Client: What chemical problem does this site on the thioredoxin-like fold domain-containing protein from Lautropia dentalis pose?

Consultant: It mixes nonpolar side chains and exposed loop backbone with charged groups. A binder has to cover the greasy parts without burying polar atoms unpaired. The structures and outcomes here are all computed, not measured.

Client: The target sequence is: MDGHFEGTPPPVIQYVDKLAGFREGKGAPGDTVYIFFDPRCPYCRAAYNGTRTHVRQGATIKWIPVALLGRREPTPDGKYLDQKGMRLSATILQNGDPAFLERVLGRKEPIETAPAGATVNNLLDNEKMMTLLFQASPDSGDAGVPAALYLDHRTGIARLTTGLSEQVIREDILGKP

The starting design, a 63-residue minibinder, is: PPFFSISLLMRMFNVSDRDIDRLIEALKKLKKNGDDDETSEVIEILLEILEEIRARRRRARRR

This is the structural model for those sequences.
Amino acid sequence: MDGHFEGTPPPVIQYVDKLAGFREGKGAPGDTVYIFFDPRCPYCRAAYNGTRTHVRQGATIKWIPVALLGRREPTPDGKYLDQKGMRLSATILQNGDPAFLERVLGRKEPIETAPAGATVNNLLDNEKMMTLLFQASPDSGDAGVPAALYLDHRTGIARLTTGLSEQVIREDILGKP
Amino acid sequence: PPFFSISLLMRMFNVSDRDIDRLIEALKKLKKNGDDDETSEVIEILLEILEEIRARRRRARRR
Repeated sequence: MDGHFEGTPPPVIQYVDKLAGFREGKGAPGDTVYIFFDPRCPYCRAAYNGTRTHVRQGATIKWIPVALLGRREPTPDGKYLDQKGMRLSATILQNGDPAFLERVLGRKEPIETAPAGATVNNLLDNEKMMTLLFQASPDSGDAGVPAALYLDHRTGIARLTTGLSEQVIREDILGKP
Repeated sequence: PPFFSISLLMRMFNVSDRDIDRLIEALKKLKKNGDDDETSEVIEILLEILEEIRARRRRARRR
């Protein structure tokens, strides 16, 4: 994984682009900001609200859900994850309508959807990939949400960061809206 | 910038029966002293999770 943060495009950008999530915008993977989030996380909702003007102006964001903020319970197939986070994420993943992203993240509406079996696996894969990325990039700190992976075009190196304040978004990731 | 660390969450959710009441009460006190809506919501999420964990541990002891 370590050498995978460089290249054209860096392999980690390609890995994350394949994850289940909800994409806003039409940019290529090298112009996409990949945000790992938990739908129950207020910091993740702040990141959503802090990026609305950027998206309206053409930025591309792919929102990749994980279900961390609850007690892990077994699914019928014997896997373990936060059931509330899973059902909120299913609303985003199983509906192709951006209105559900706004309702869950922007408005904090508790719209739950029964997860398809693929959704359970996708959420576990998303968490695993986030963990592997942070293990391969120890200077990025601990794995957590919200986290962003994006290509730094000045260096050609994929950057991995946690904590997405408006200042970090504006100064480091997307620029001024 | 604030975030939820996976490792911190796992440590918090594995807190001992001896310490869980103290942790819950400390978080309630911290919530009352907070002025920031985001901080209050974070604390409320943590309290919800810890109270659920405590309730399930209490049910398991009754068997």

In the first trial, what is the net effect on binding of Glu41Pro with Val42Asp?

Consultant: A large predicted loss, with no reliable pose. In the binder's third helix, Glu41 forms salt bridges with target Arg45 and Lys108, while Val42 rests on target Pro42 and Tyr43. Proline removes those bridges and may distort the helix, and aspartate brings charge to a nonpolar contact. Either could be responsible.

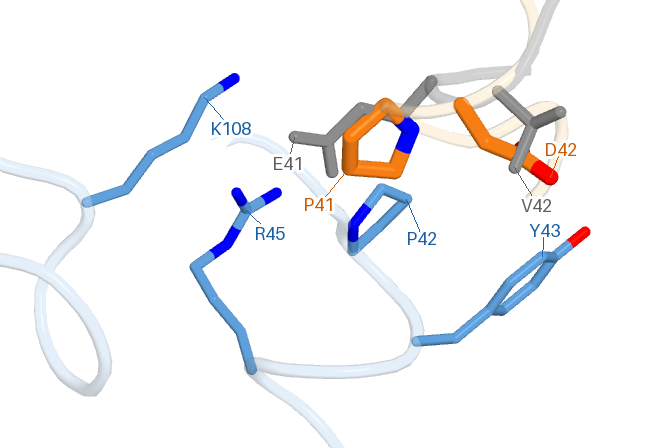
Glu41Pro and Val42Asp, laid onto the earlier pose near target Pro42, Tyr43, Arg45 and Lys108, with old side chains gray, new ones orange and target residues blue. Dashes in these pictures mark polar contacts in a single prediction; the text goes by what most predictions agree on, which may be fewer bonds.

Client: Does the binder bind better with Leu9Met and Glu52Ser?

Consultant: No, it is predicted to be far worse, with no dependable placement. Leu9, in the first helix, meets target Leu68 and Leu69, while Glu52, in the third, has no steady partner. Flexible methionine may fit those leucines poorly, though serine could also weaken its helix.

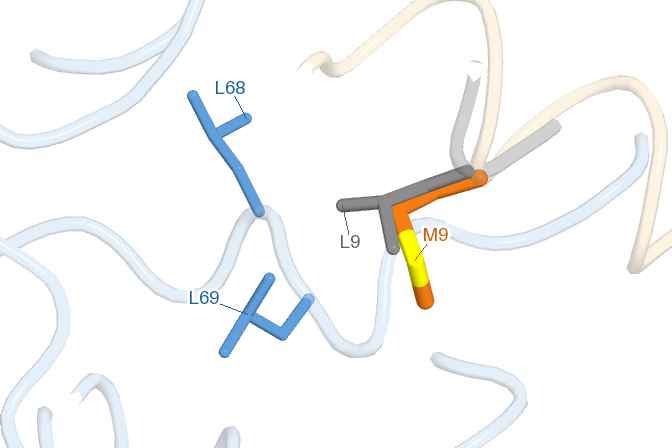
Leu9Met beside target Leu68 and Leu69.

Client: Is binding lower or higher after Arg56Phe?

Consultant: Neither; the prediction is essentially unchanged. Late in the third helix, arginine grazes target Glu73, whereas phenylalanine leans on target Arg71. The starting sequence remains the working design.

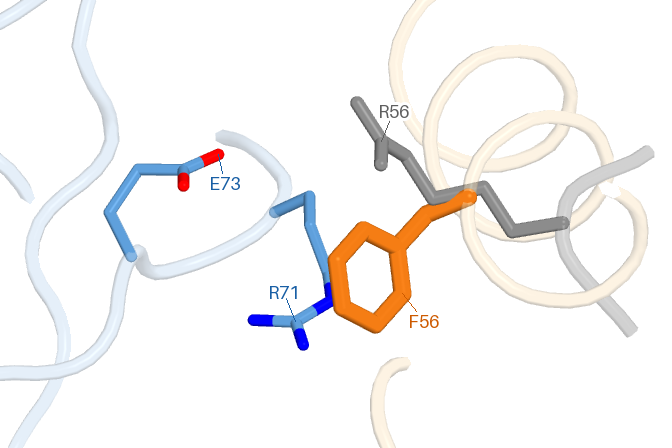
Arg56Phe near target Arg71 and Glu73.

Client: What is the net effect of Glu41Arg?

Consultant: A large computed loss, leaving the pose uncertain. A positive side chain replaces the acid that pairs with target Arg45 and Lys108, so attraction probably becomes repulsion.

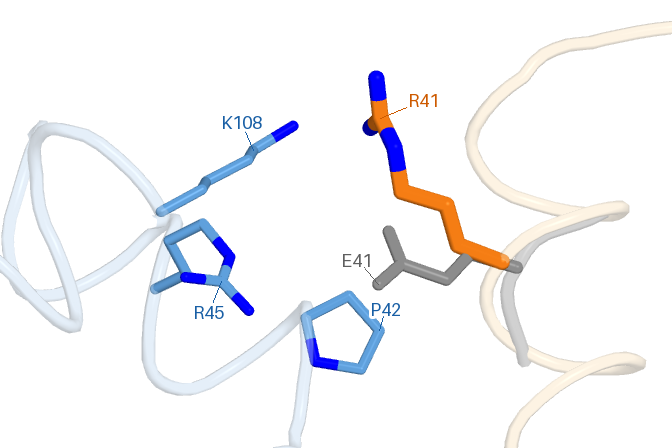
Glu41Arg with target Pro42, Arg45 and Lys108.

Client: Does it bind better with Glu38Tyr and Val42Tyr?

Consultant: No, worse in the prediction. Both original residues lie against target Pro42 and Tyr43. Tyr38 keeps those contacts and adds target Ala46, but Tyr42 loses the proline, which binder Phe4 now touches. The rings may be too bulky here, though their effects cannot be separated.

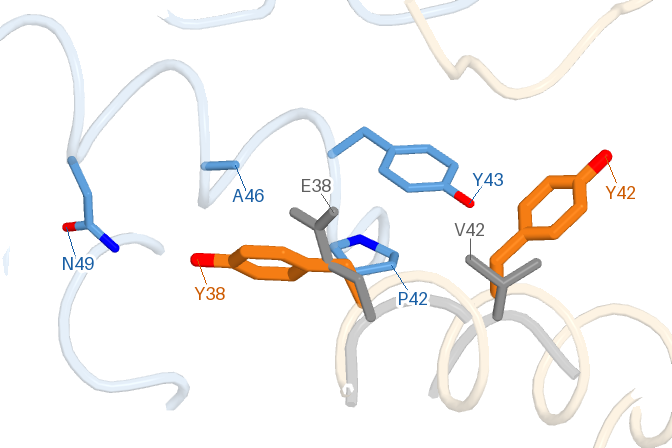
Glu38Tyr and Val42Tyr near target Pro42, Tyr43 and Ala46.

Client: Is binding lower or higher after Ser5Pro with Ile6Val?

Consultant: It is expected to stay about level. Position 5, in the binder's opening loop, only skims the target either way. At the start of the first helix, Val6 keeps isoleucine's contact with target Leu68 and backbone hydrogen bond to Ala143, but falls short of Met130. Binder Phe13 gains a contact while Phe4 and Ile49 each lose one.

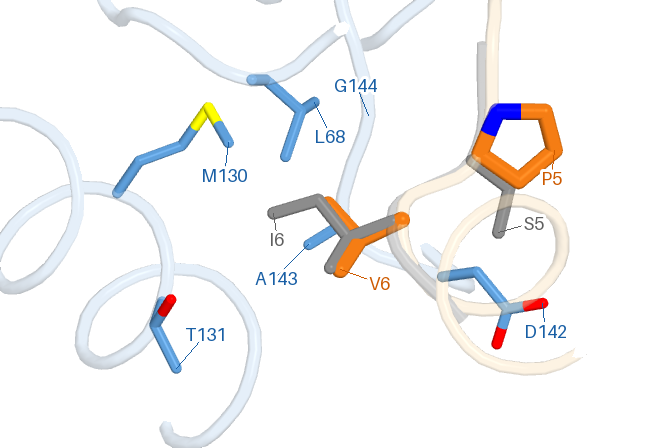
Ser5Pro and Ile6Val near target Leu68, Met130, Ala143 and Gly144.

Client: What is the net effect of Glu38Met?

Consultant: None is predicted. Methionine covers target Pro42 and Tyr43 as glutamate does, suggesting that this contact relies on the side chain's carbons more than its charge.

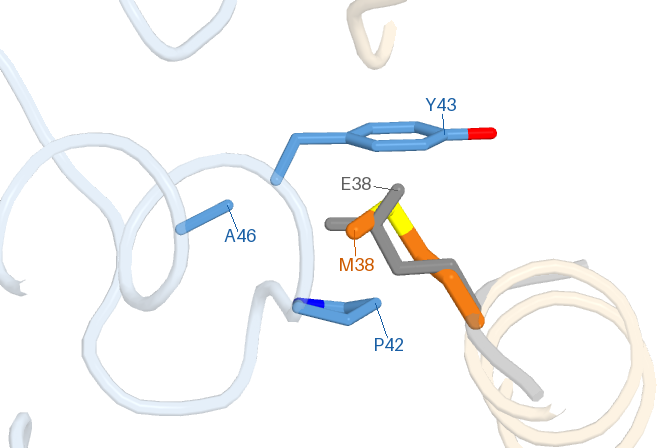
Glu38Met beside target Pro42, Tyr43 and Ala46.

Client: Does it bind better with Phe4Ile and Asp37Pro?

Consultant: Yes, predicted binding improves, and this becomes the working design. Like phenylalanine, Ile4 nestles against target Cys41, Tyr43 and Leu69, with a backbone hydrogen bond to Val145. Position 37 has no steady contact either way, but nearby binder Thr39 gains a hydrogen bond to target Tyr43. Isoleucine may fit more neatly, or proline may steady the start of the third helix.

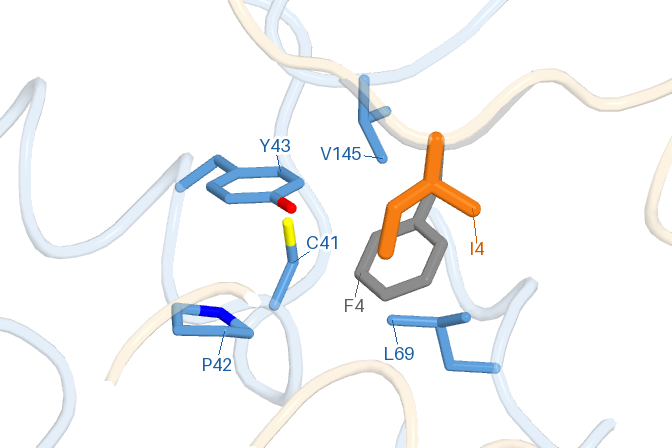
Phe4Ile among target Cys41, Tyr43, Leu69 and Val145.

Client: Is binding lower or higher after Ile4Tyr with Val42Phe?

Consultant: Much lower, as modelled. Tyr4 keeps isoleucine's contacts and adds packing against target Pro42 and Val145, but Phe42 loses target Tyr43 and only brushes Pro42. Both trials with a ring at binder position 42 fare badly, hinting at limited room, though neither tests it alone.

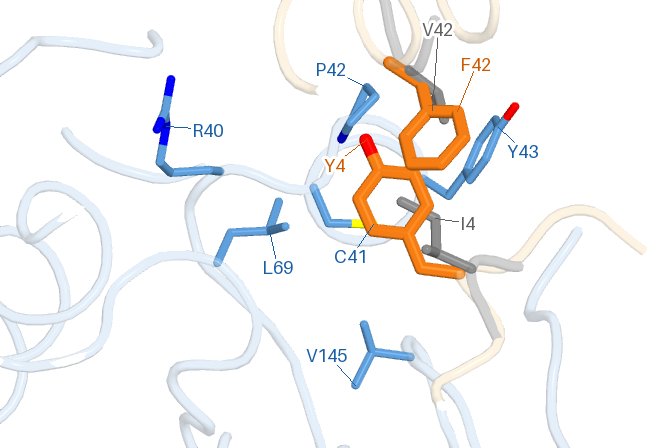
Ile4Tyr and Val42Phe around target Cys41, Pro42, Tyr43 and Leu69.

Client: What is the net effect of Phe3Leu?

Consultant: No appreciable change is computed. In the opening loop, leucine retains the contacts with target Gly144 and Thr162 and gives up Asp142, so a ring seems optional for that packing.

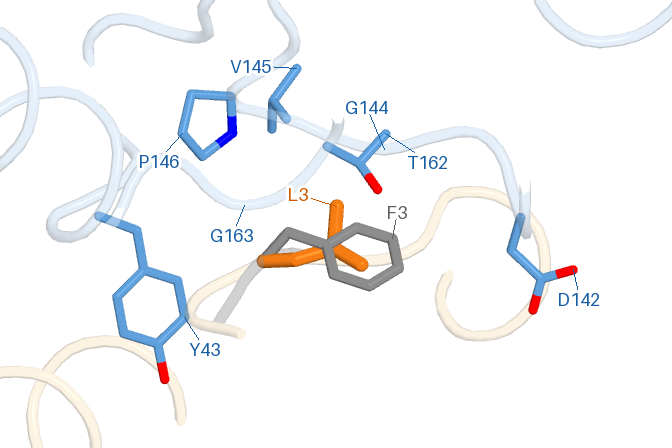
Phe3Leu near target Asp142, Gly144 and Thr162.

Client: Does it bind better with Ile49Tyr and Arg56Gln?

Consultant: No, the prediction is about the same. In the third helix, Tyr49 preserves contacts with target Leu69 and Gly70 and adds a hydrogen bond to Arg40. Gln56 sheds both a close approach to positive target Arg71 and a salt bridge with Glu73. Gains and losses may cancel.

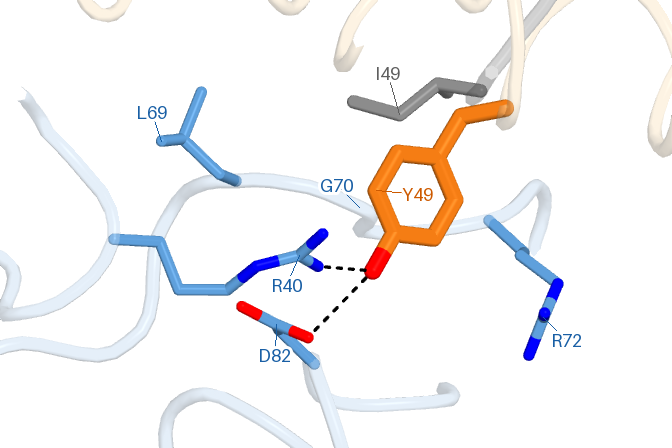
Ile49Tyr beside target Arg40, Leu69 and Gly70.

Client: Is binding lower or higher after Pro2His with Ile45Glu?

Consultant: Far lower, by prediction. His2 leaves proline's partner, target Tyr43, for Gly163 and Ser165, and neighbouring contacts shift, with binder Ile6 losing target Met130. Glu45, in the third helix, trades target Leu69 for a salt bridge with Arg40. That bridge apparently cannot offset the disturbed packing.

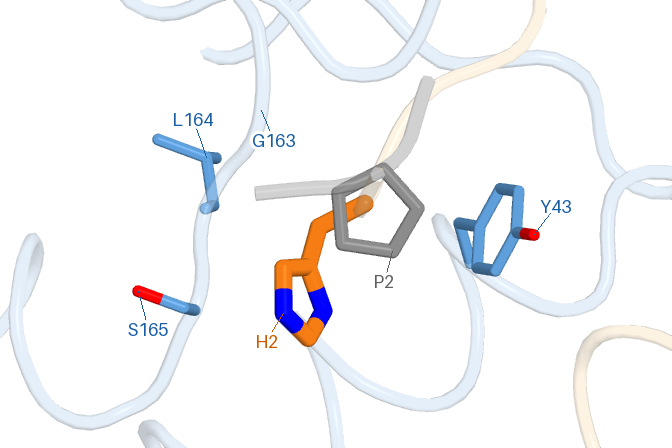
Pro2His near target Tyr43, Gly163 and Ser165.

Client: What is the net effect of Ser5Trp with Thr39Leu?

Consultant: A large predicted loss, without a trustworthy pose. Ser5 lightly touches the target loop from Asp142 to Gly144, where tryptophan may not fit. Leucine also cannot make Thr39's hydrogen bond to target Tyr43, so the cause is unresolved.

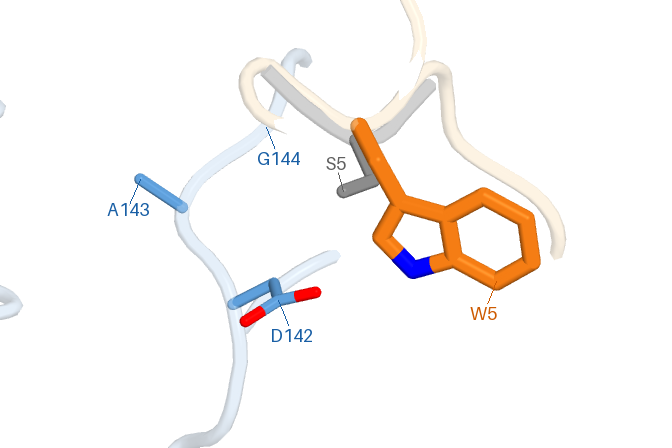
Ser5Trp by target Asp142, Ala143 and Gly144.

Client: Does the present working design bind better with Arg56Phe?

Consultant: Yes, it is predicted to, and the substitution is kept. Arginine here pairs with target Glu73 but crowds positive Arg71, while phenylalanine has no steady partner. Relieving repulsion might help, but the glutamine variant also removes it and gains nothing overall, so the contacts do not fully explain this. Since Arg56Phe is neutral in the starting design, context seems to matter.

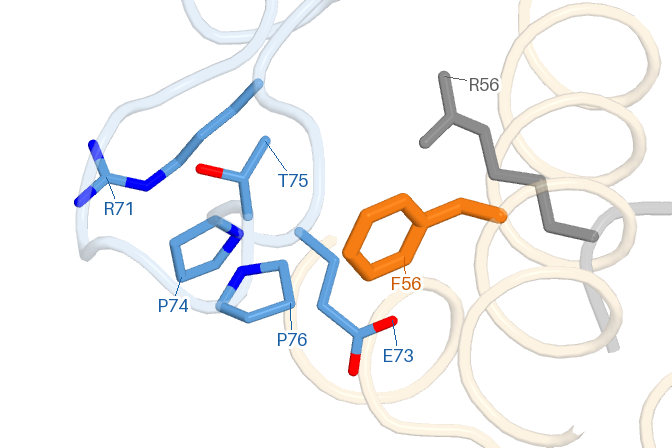
Arg56Phe near target Arg71, Glu73 and Pro76.

Client: Is binding lower or higher after Phe3Tyr with Thr39Glu?

Consultant: Higher in the prediction, and both join the working design. Tyr3 keeps the ring's contacts with target Asp142, Gly144 and Thr162 and adds a hydrogen bond to Asp142, as does binder Ser5. Glu39 gives up threonine's hydrogen bond to target Tyr43. The bonds to the aspartate plausibly outweigh that loss, though neither substitution is isolated.

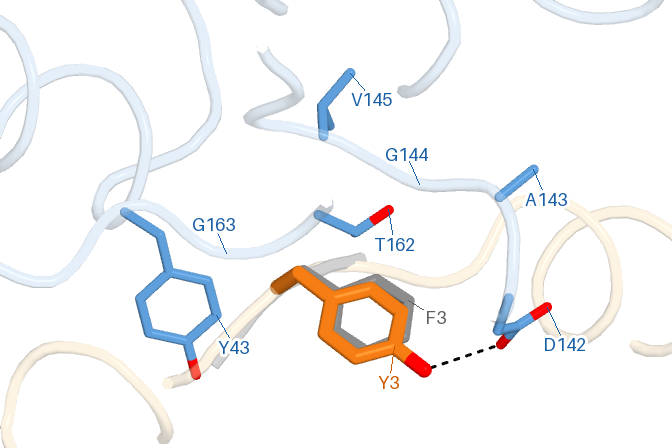
Phe3Tyr near target Asp142, Gly144 and Thr162.

Client: What is the net effect of Phe13Tyr?

Consultant: Essentially none is expected. In the first helix, phenylalanine only skims target Leu68 and Gly70, whereas tyrosine hydrogen-bonds to their backbone and lies against Arg72. Those bonds may merely replace bonds to water.

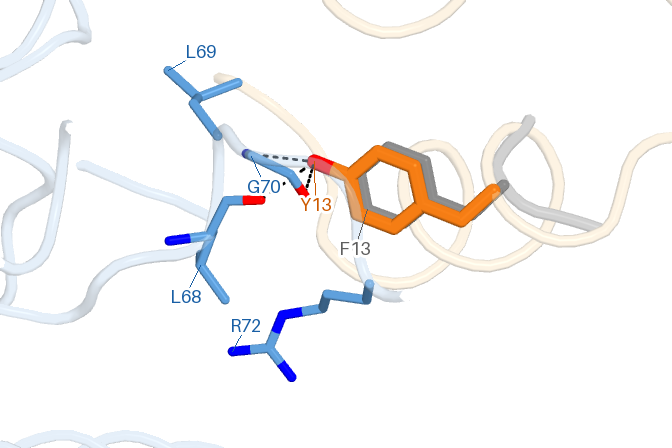
Phe13Tyr beside target Leu68, Gly70 and Arg72.

Client: Does it bind better with Ile6Val and Ile45Met?

Consultant: No, computed binding is far worse. Val6 holds onto target Ala143 but loses Leu68 and Met130. Met45 keeps target Leu69 and exchanges Arg40 for Pro42. Binder Glu52 gains a salt bridge to target Arg40, but Ile4 leaves target Leu69 and both hydrogen bonds to Asp142 disappear. Valine is tolerated alongside Ser5Pro, so methionine or the combination may be responsible.

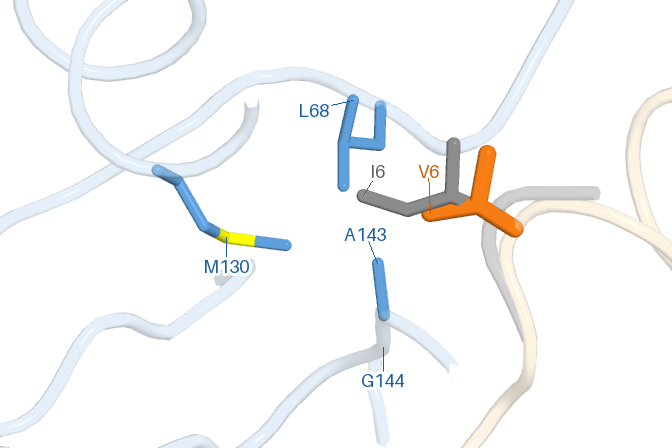
Ile6Val near target Leu68, Met130 and Ala143.

Client: Which design comes out best overall?

Consultant: The one carrying Phe3Tyr, Phe4Ile, Asp37Pro, Thr39Glu and Arg56Phe. It is predicted to bind far better than the start, with a confident interface in which Phe56 does touch target Leu81.

Its sequence is: PPYISISLLMRMFNVSDRDIDRLIEALKKLKKNGDDPEESEVIEILLEILEEIRAFRRRARRR

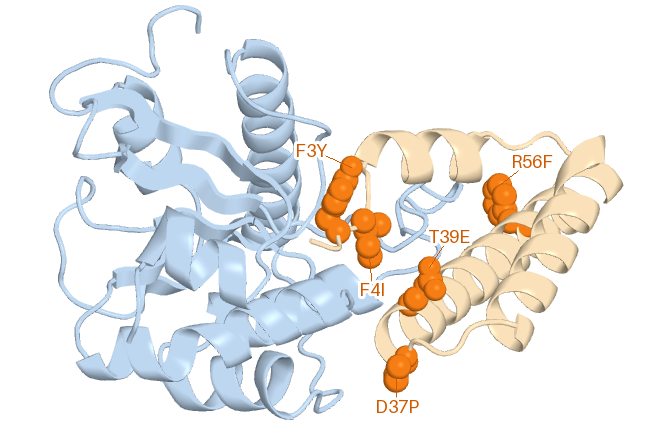
The final complex, with the target pale blue, the binder pale orange and side chains that differ from the start as orange spheres.

Client: What does this target want from a binder?

Consultant: The predictions favor branched nonpolar side chains at the centre: binder Ile4, Ile6, Leu9, Ile45 and Ile49 over target Leu68 and Leu69, and compact Val42 against target Pro42 and Tyr43. Binder positions 4 and 6 also make backbone hydrogen bonds to target Val145 and Ala143.

Around that centre, they favor an acid at binder position 41 facing target Arg45 and Lys108, and hydrogen-bond donors at positions 3 and 5 facing target Asp142. Binder Glu48 pairs with target Arg40, though it goes untested, and position 38 accepts glutamate or methionine.

The clearest thing to avoid is positive charge at binder position 41. Paired substitutions also caution against rings or charge at 42, tryptophan at 5, and replacing Pro2, Leu9 or Ile45. Extra contacts alone do not ensure better predicted binding.